User: The target is a YlbF family regulator from Eubacteriales: MNEIKDCIDALLAAVQNSEEYQEFMKYKALVEQDPGLMERVNAFRANNFRLQNEANRDELFRVTEQLNRESRELRSDPLVNAFLDAELALCKLMQRICKSLTEGIELDVPEL

The starting design is an 81-residue minibinder: SGLIKAQIPVLELVLREAERQGKPEEAEKARKLIRMGKKIAEALEEAEKEGPERVKQLDVPLDNWRRQGMKFIVEFLKNLN

Computed backbone of the complex, before any changes:
Amino acid sequence: MNEIKDCIDALLAAVQNSEEYQEFMKYKALVEQDPGLMERVNAFRANNFRLQNEANRDELFRVTEQLNRESRELRSDPLVNAFLDAELALCKLMQRICKSLTEGIELDVPEL
Amino acid sequence: SGLIKAQIPVLELVLREAERQGKPEEAEKARKLIRMGKKIAEALEEAEKEGPERVKQLDVPLDNWRRQGMKFIVEFLKNLN
């Protein structure tokens, strides 16, 4: 138990010291300094995600052109573009960690 | 497809815990994210048969799902008792 905790603490520290996390925190802070910008970014993303969520599998390809266009419009602000890139990079780092843990452990969770 | 396989099992664990704790709003969010991930995985499998340009068309919805799923997982874990 203590050995697992030590490894968890070391992993957390490694993530917090990663370029991905530091870049994310930097750009998050910069977006938050601009009044209302994060709220506008999140509102735009929420609508974008809702469109994606409501599309069935066959419709998903049809709506991708709108999603791609709207993503380009949001990213036309260089600060927002940098923030979204940094956020995705951190998410990808976290997903690689999740992949390693779930693939190494056979845990039978019923599919829902 | 491999990254989707990694995030869905974590979301299913989160769903089980949200149900155990009686948190219906978190459970519903987990269900929606699982359904979206499975939908994208199916679309990716079909797109791979058509070629890399078709797969690239799914980059934005995949990235959206990665962000929303990871944000939800992190926030749920921060609030575990």

Where do they meet?

Reply: The binder's three helices lie against a mostly helical site. Helix 1 runs past target Gln95 and Lys99 to the tail, around Val109 to Leu112. Helix 2 meets target Gln52, Asn53, Arg57 and Phe61. Helix 3 covers a broad surface that includes target Phe49, Leu67, Leu88 and Cys91. All structures and changes in binding here come from computation, not experiment.

User: What does the binder swap Pro61→Ala do?

Reply: It is predicted to be neutral. In helix 3, alanine keeps the backbone hydrogen bond to target Gln52 but loses proline's contact with target Leu67. The start remains the running best.

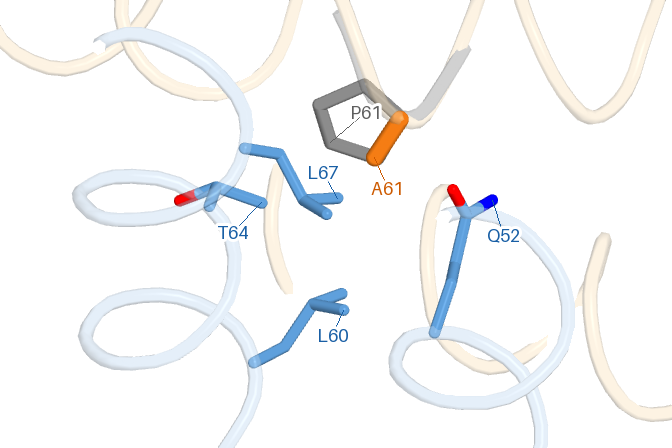
Pro61→Ala, with the old side chain gray, the new one orange, and target Gln52, Leu60, Thr64 and Leu67 blue. These views use one predicted model apiece and draw its polar contacts as dashes; the text counts only contacts that most of the models share.

User: What about Glu12→Thr + Gln68→Phe?

Reply: The pair is predicted to be tolerated, with no clear gain, and is not kept. Position 12 in helix 1 shifts from target Glu111 to Val109. In helix 3, phenylalanine retains the contact with target Phe49 and also reaches Arg45.

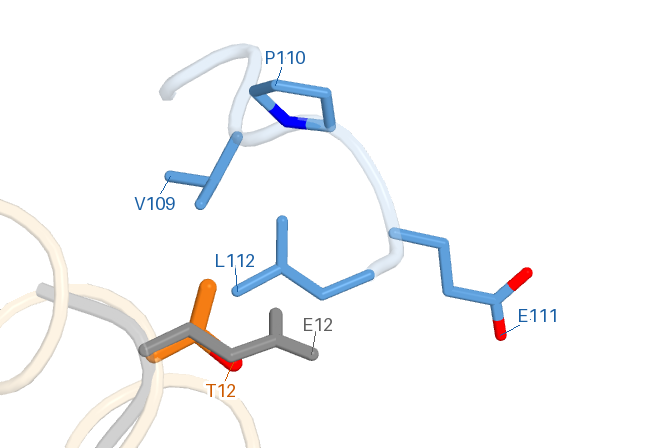
Glu12→Thr beside target Val109, Pro110, Glu111 and Leu112.

User: And Glu12→Asp + Gln68→Met?

Reply: Predicted binding hardly changes, so the start stays. Aspartate also trades target Glu111 for Val109, while methionine takes over against target Phe49. Binder Leu3 picks up target Gln95, and binder Leu13 loses target Val109.

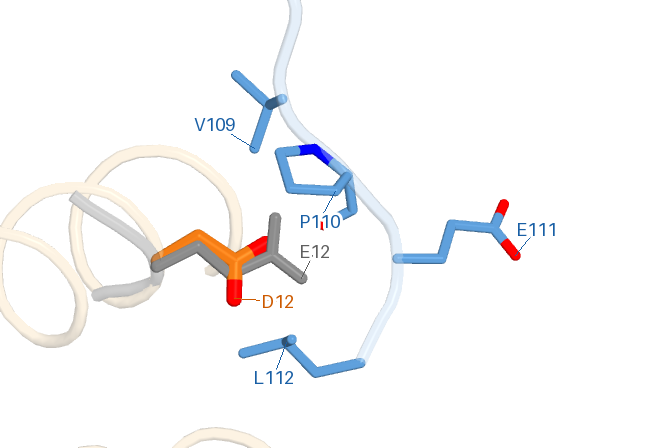
Glu12→Asp with target Val109 through Leu112.

User: Gln57→Ser + Asp63→Glu?

Reply: This step is predicted to be neutral and is set aside. Both swaps are in helix 3. Either residue at 57 only grazes target Phe61, Thr64 and Asn68, and either acid at 63 rests on target Leu88.

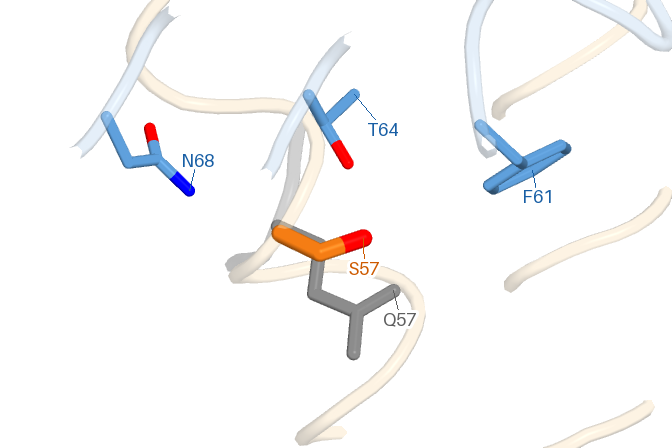
Gln57→Ser near target Phe61, Thr64 and Asn68.

User: What happens with Arg66→Thr?

Reply: It is predicted to be beneficial. This helix 3 arginine hydrogen-bonds to target Gln95 but puts a positive charge near target Lys92. Threonine gives up both and still touches target Leu88, so relief from repulsion may outweigh the lost bond. Binder Leu3 and Gln7 also settle against target Gln95, with Leu3 reaching target Arg96. Thr66 enters the running best.

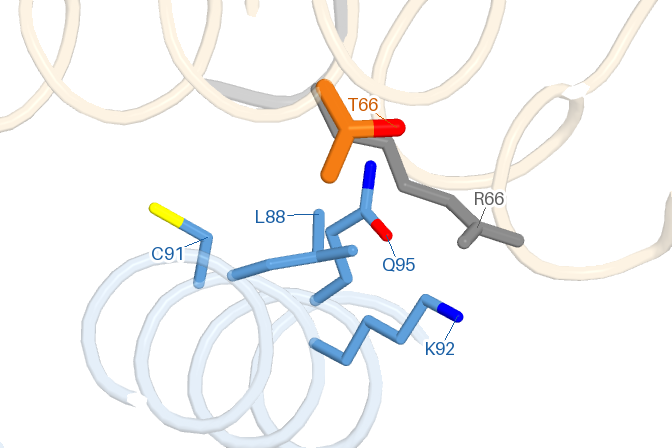
Arg66→Thr among target Leu88, Cys91, Lys92 and Gln95.

User: How does Asn64→Glu + Arg67→Val fare?

Reply: The design is predicted to bind better, and both helix 3 swaps carry forward. Position 64 exchanges hydrogen bonds to target Asn48 and Gln52 for a salt bridge to Arg45 and packing against Phe44 and Asn48. Valine loses arginine's salt bridge to target Glu87 and its bond to the Leu84 backbone, but stays against Glu87, Leu88 and Cys91. It also removes a positive charge near target Arg45 and Arg75. Better charge matching is a plausible reason, though neither swap is isolated.

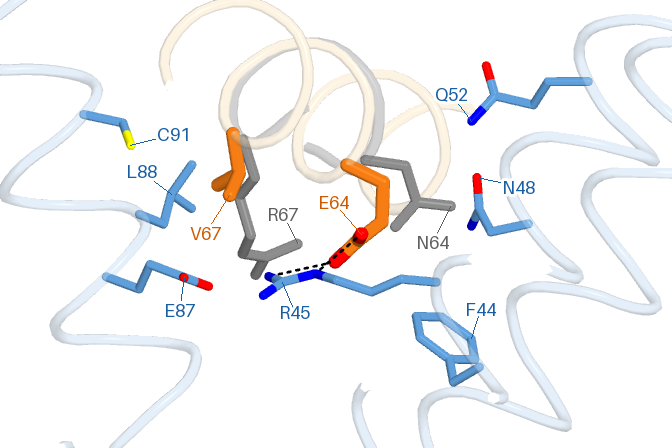
Asn64→Glu + Arg67→Val with target Phe44, Arg45, Asn48, Glu87, Leu88 and Cys91.

User: Leu13→Ile?

Reply: It is predicted to be tolerated but is not adopted. Leucine in helix 1 touches target Val109, whereas isoleucine finds no lasting partner, which suggests that this contact contributes little.

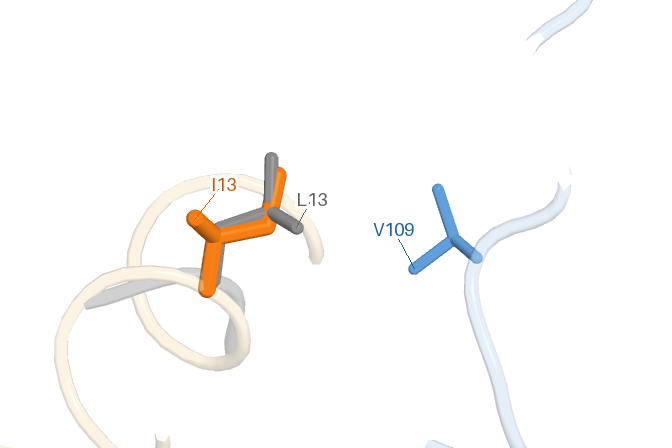
Leu13→Ile beside target Val109.

User: What about Glu12→Ile + Arg16→Leu?

Reply: This step is computed to be favorable and becomes the running best. Where glutamate meets only target Leu112, isoleucine spans Val109, Pro110 and Leu112. One turn along helix 1, leucine replaces arginine against target Pro110. Nonpolar side chains probably suit this greasy stretch of tail, though the credit belongs to the pair. Elsewhere, binder Gln57 gains a backbone hydrogen bond with target Asn68, and binder Leu15 slips off target Leu112.

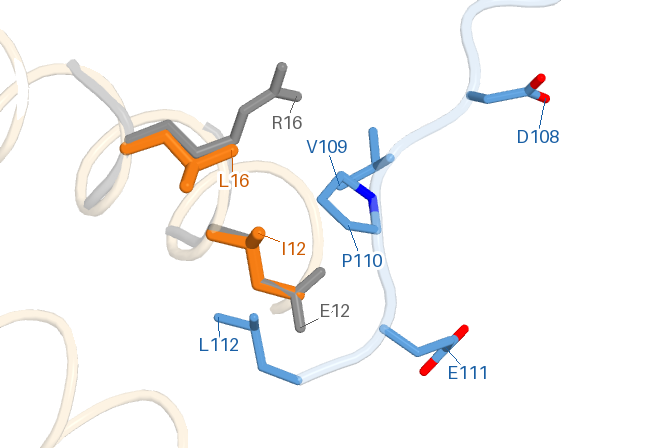
Glu12→Ile + Arg16→Leu along target Asp108 through Leu112.

User: And Glu64→Phe + Gln68→Trp?

Reply: Together they are predicted to be deleterious, and both are dropped. The rings keep their target neighbors, Phe44 and Asn48 for one and Arg45 and Phe49 for the other. However, target Arg45 loses its salt bridge from binder Glu64 and the hydrogen bond to its backbone from binder Gln68. Binder Gln57 also loses its bond to target Asn68. Bulk seems a poor substitute for these polar links.

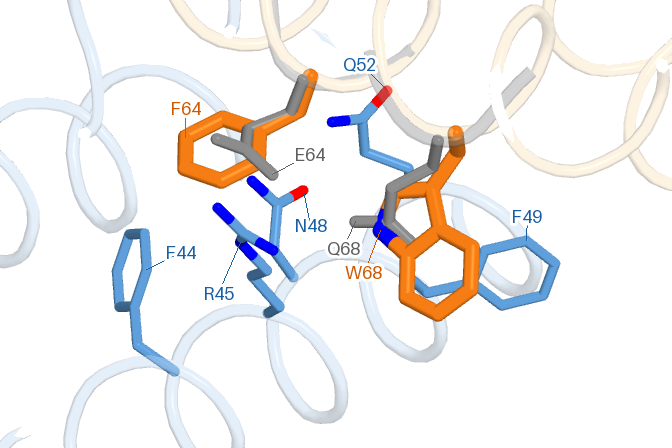
Glu64→Phe + Gln68→Trp with target Phe44, Arg45, Asn48 and Phe49.

User: Ile40→Met + Val60→Ile?

Reply: This variant is predicted to bind worse, so the running best stands. Position 40 in helix 2 only skims the target either way. Valine in helix 3 nestles against target Leu67, Asn68 and Ser71, while isoleucine merely brushes Thr64, and binder Leu3 loses target Arg96. The larger side chain at 60 may not fit, but methionine could share the blame.

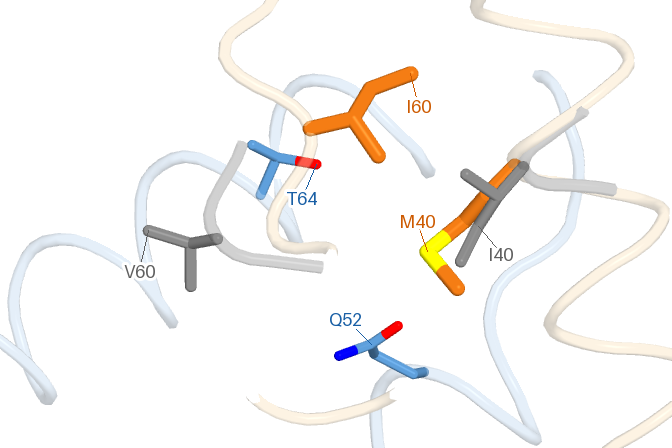
Ile40→Met + Val60→Ile near target Gln52 and Thr64, with the old binder overlaid on the new pose.

User: What does Leu15→Phe + Pro61→Asn do?

Reply: The effect is predicted to be neutral, and neither is kept. In helix 1, phenylalanine makes fuller contact with target Leu112 than leucine does. Asparagine preserves proline's contacts and adds hydrogen bonds to target Gln52 and Thr64, while binder Val60 loses target Ser71. New hydrogen bonds may gain little because polar groups must shed water to form them.

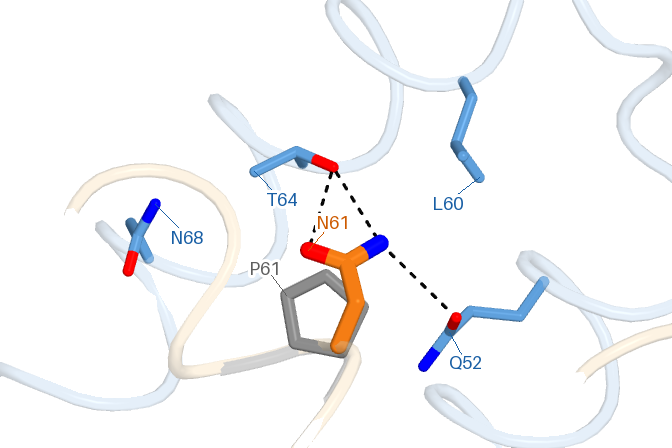
Pro61→Asn among target Gln52, Leu60, Thr64 and Asn68.

User: Gln7→Glu + Met36→Ser?

Reply: The pair is predicted to be tolerated, leaving the running best unchanged. Glutamate in helix 1 keeps the hydrogen bond to target Gln95 and lies against it. Serine in helix 2 gives up most of methionine's packing with target Phe49, Gln52 and Asn53. The contacts do not explain why that costs so little.

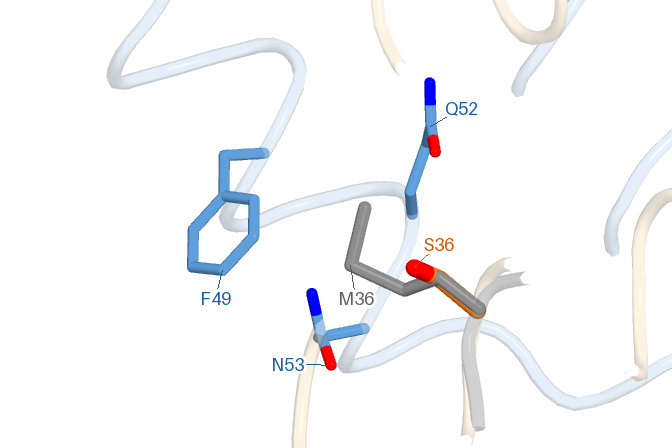
Met36→Ser facing target Phe49, Gln52 and Asn53.

User: How about Leu13→Phe + Gln68→Trp?

Reply: That is predicted to be damaging and is not carried forward. Phenylalanine adds target Leu107 to the Val109 contact, and tryptophan keeps glutamine's contacts, including the bond to the target Arg45 backbone. Binder Lys29 leaves target Phe49, while binder Lys71 settles on target Glu87. No clear cause emerges, although tryptophan's second appearance in a predicted loss casts suspicion on its bulk.

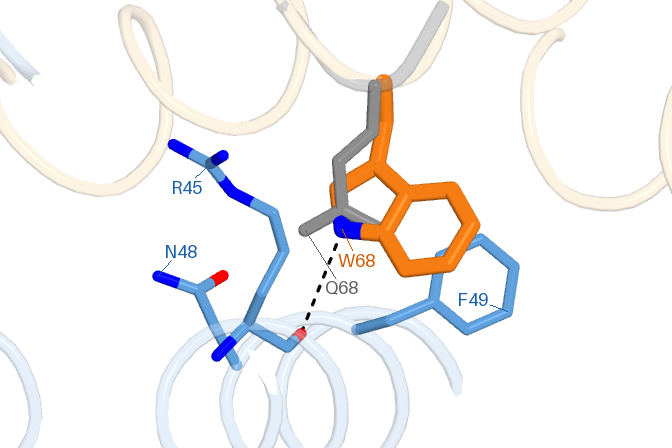
Gln68→Trp beside target Arg45, Asn48 and Phe49.

User: Glu46→Leu + Asp63→Asn?

Reply: Binding is predicted to stay about the same, and neither swap is retained. Position 46 in helix 2 goes from no stable contact to brushing target Arg57. Asparagine sits on target Leu88 as aspartate does, so the charge at 63 appears dispensable.

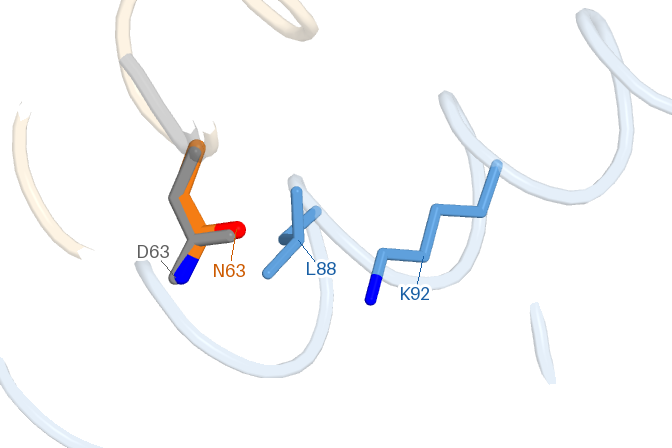
Asp63→Asn near target Leu88 and Lys92.

User: And Leu16→Tyr?

Reply: It is predicted to be neutral. Both side chains lie against target Pro110, which seems to accept an aliphatic or an aromatic partner. Leucine stays.

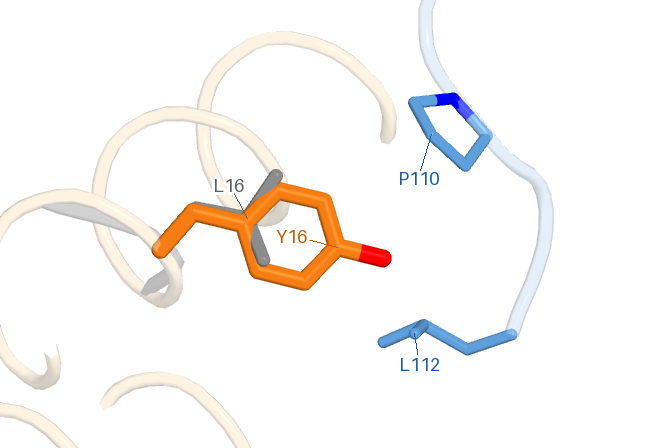
Leu16→Tyr with target Pro110 and Leu112.

User: What happens with Pro61→Val + Glu64→Asp?

Reply: This step is predicted to be tolerated without displacing the running best. Valine keeps proline's contacts with target Gln52 and Thr64, and binder Val60 trades target Ser71 for Thr64. The shorter aspartate still touches target Asn48 but loses Phe44 and the Arg45 salt bridge, so the bridge itself appears not to be essential.

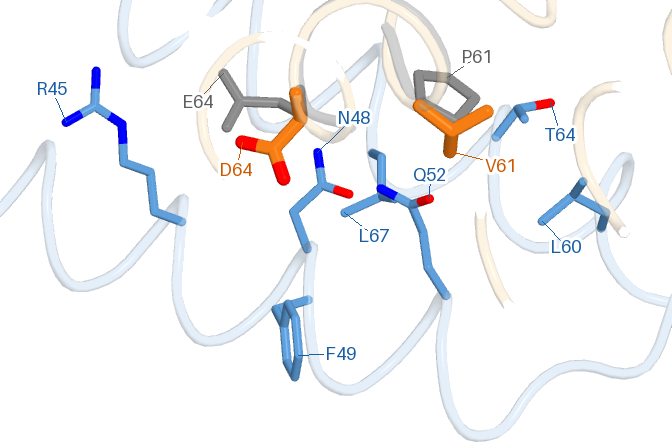
Pro61→Val + Glu64→Asp with target Arg45, Asn48, Gln52 and Thr64.

User: Ile12→Lys + Glu64→Asn?

Reply: The combination is computed to be unfavorable and is dropped. Lysine forms a salt bridge with target Glu111 but loses Pro110. Asparagine hydrogen-bonds to target Gln52 and leaves Phe44, Arg45 and Asn48, and binder Gln57 loses its bond to target Asn68. Reduced nonpolar cover of the tail, the missing negative charge at 64, or both could be responsible.

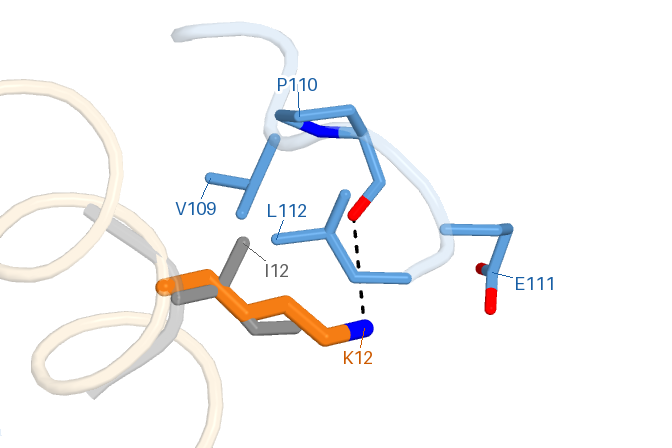
Ile12→Lys beside target Val109, Pro110, Glu111 and Leu112.

User: What about Pro61→Val + Gln68→Met?

Reply: They are predicted to be neutral and are not kept. Valine again preserves the contacts with target Gln52 and Thor64, with the same shift at binder Val60. Methionine stays against target Arg45 and Phe49 without glutamine's hydrogen bond, suggesting that this bond is optional.

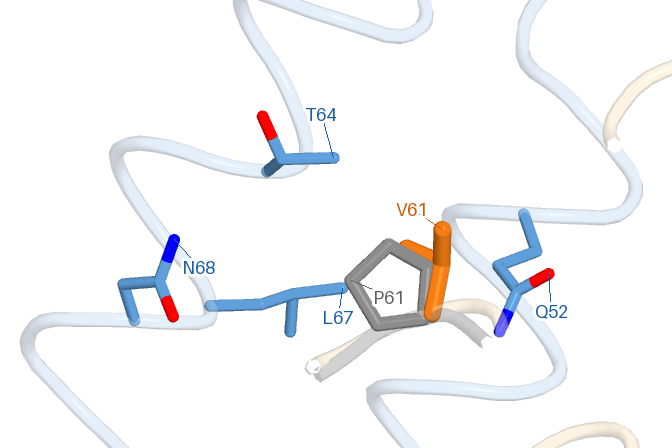
Pro61→Val among target Gln52, Thor64, Leu67 and Asn68.

User: Which design comes out best overall?

Reply: The one carrying Glu12→Ile + Arg16→Leu + Asn64→Glu + Arg66→Thr + Arg67→Val. It is predicted to bind far better than the start, and its interface is modelled with confidence.

Its sequence is: SGLIKAQIPVLILVLLEAERQGKPEEAEKARKLIRMGKKIAEALEEAEKEGPERVKQLDVPLDEWTVQGMKFIVEFLKNLN

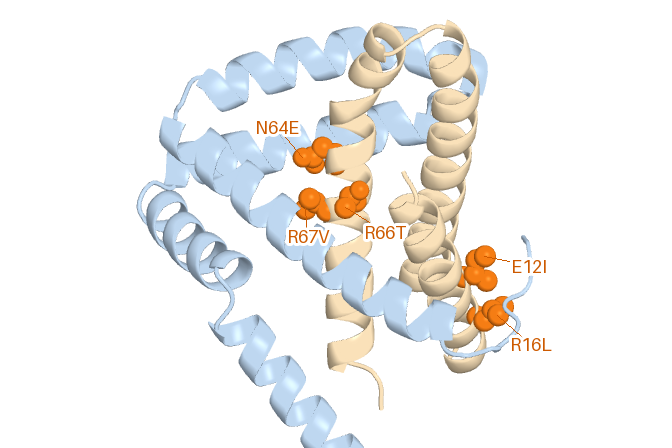
The whole final complex, with the target pale blue, the binder pale orange, and side chains that differ from the start as orange spheres.

User: What does this target want from a binder?

Reply: The predictions favor a helix 3 that respects the target's positive charges at Arg45, Arg75 and Lys92. That means small, uncharged binder residues such as Thr66 and Val67 in place of arginines, and an acid at 64. Binder Val60 fits against target Leu67, Asn68 and Ser71, while binder positions 61 and 63 accept several side chains.

On helix 1, they favor nonpolar cover for the target's tail, with isoleucine at 12 and leucine or tyrosine at 16. Helix 2 adds polar links, from binder Lys39 to the target backbone and from binder Glu42 to target Arg57, though no swap tests these.

The predictions argue against tryptophan at binder position 68, phenylalanine or asparagine at 64, lysine at 12 and isoleucine at 60. Each of those warnings comes from paired swaps, so the partner may share responsibility.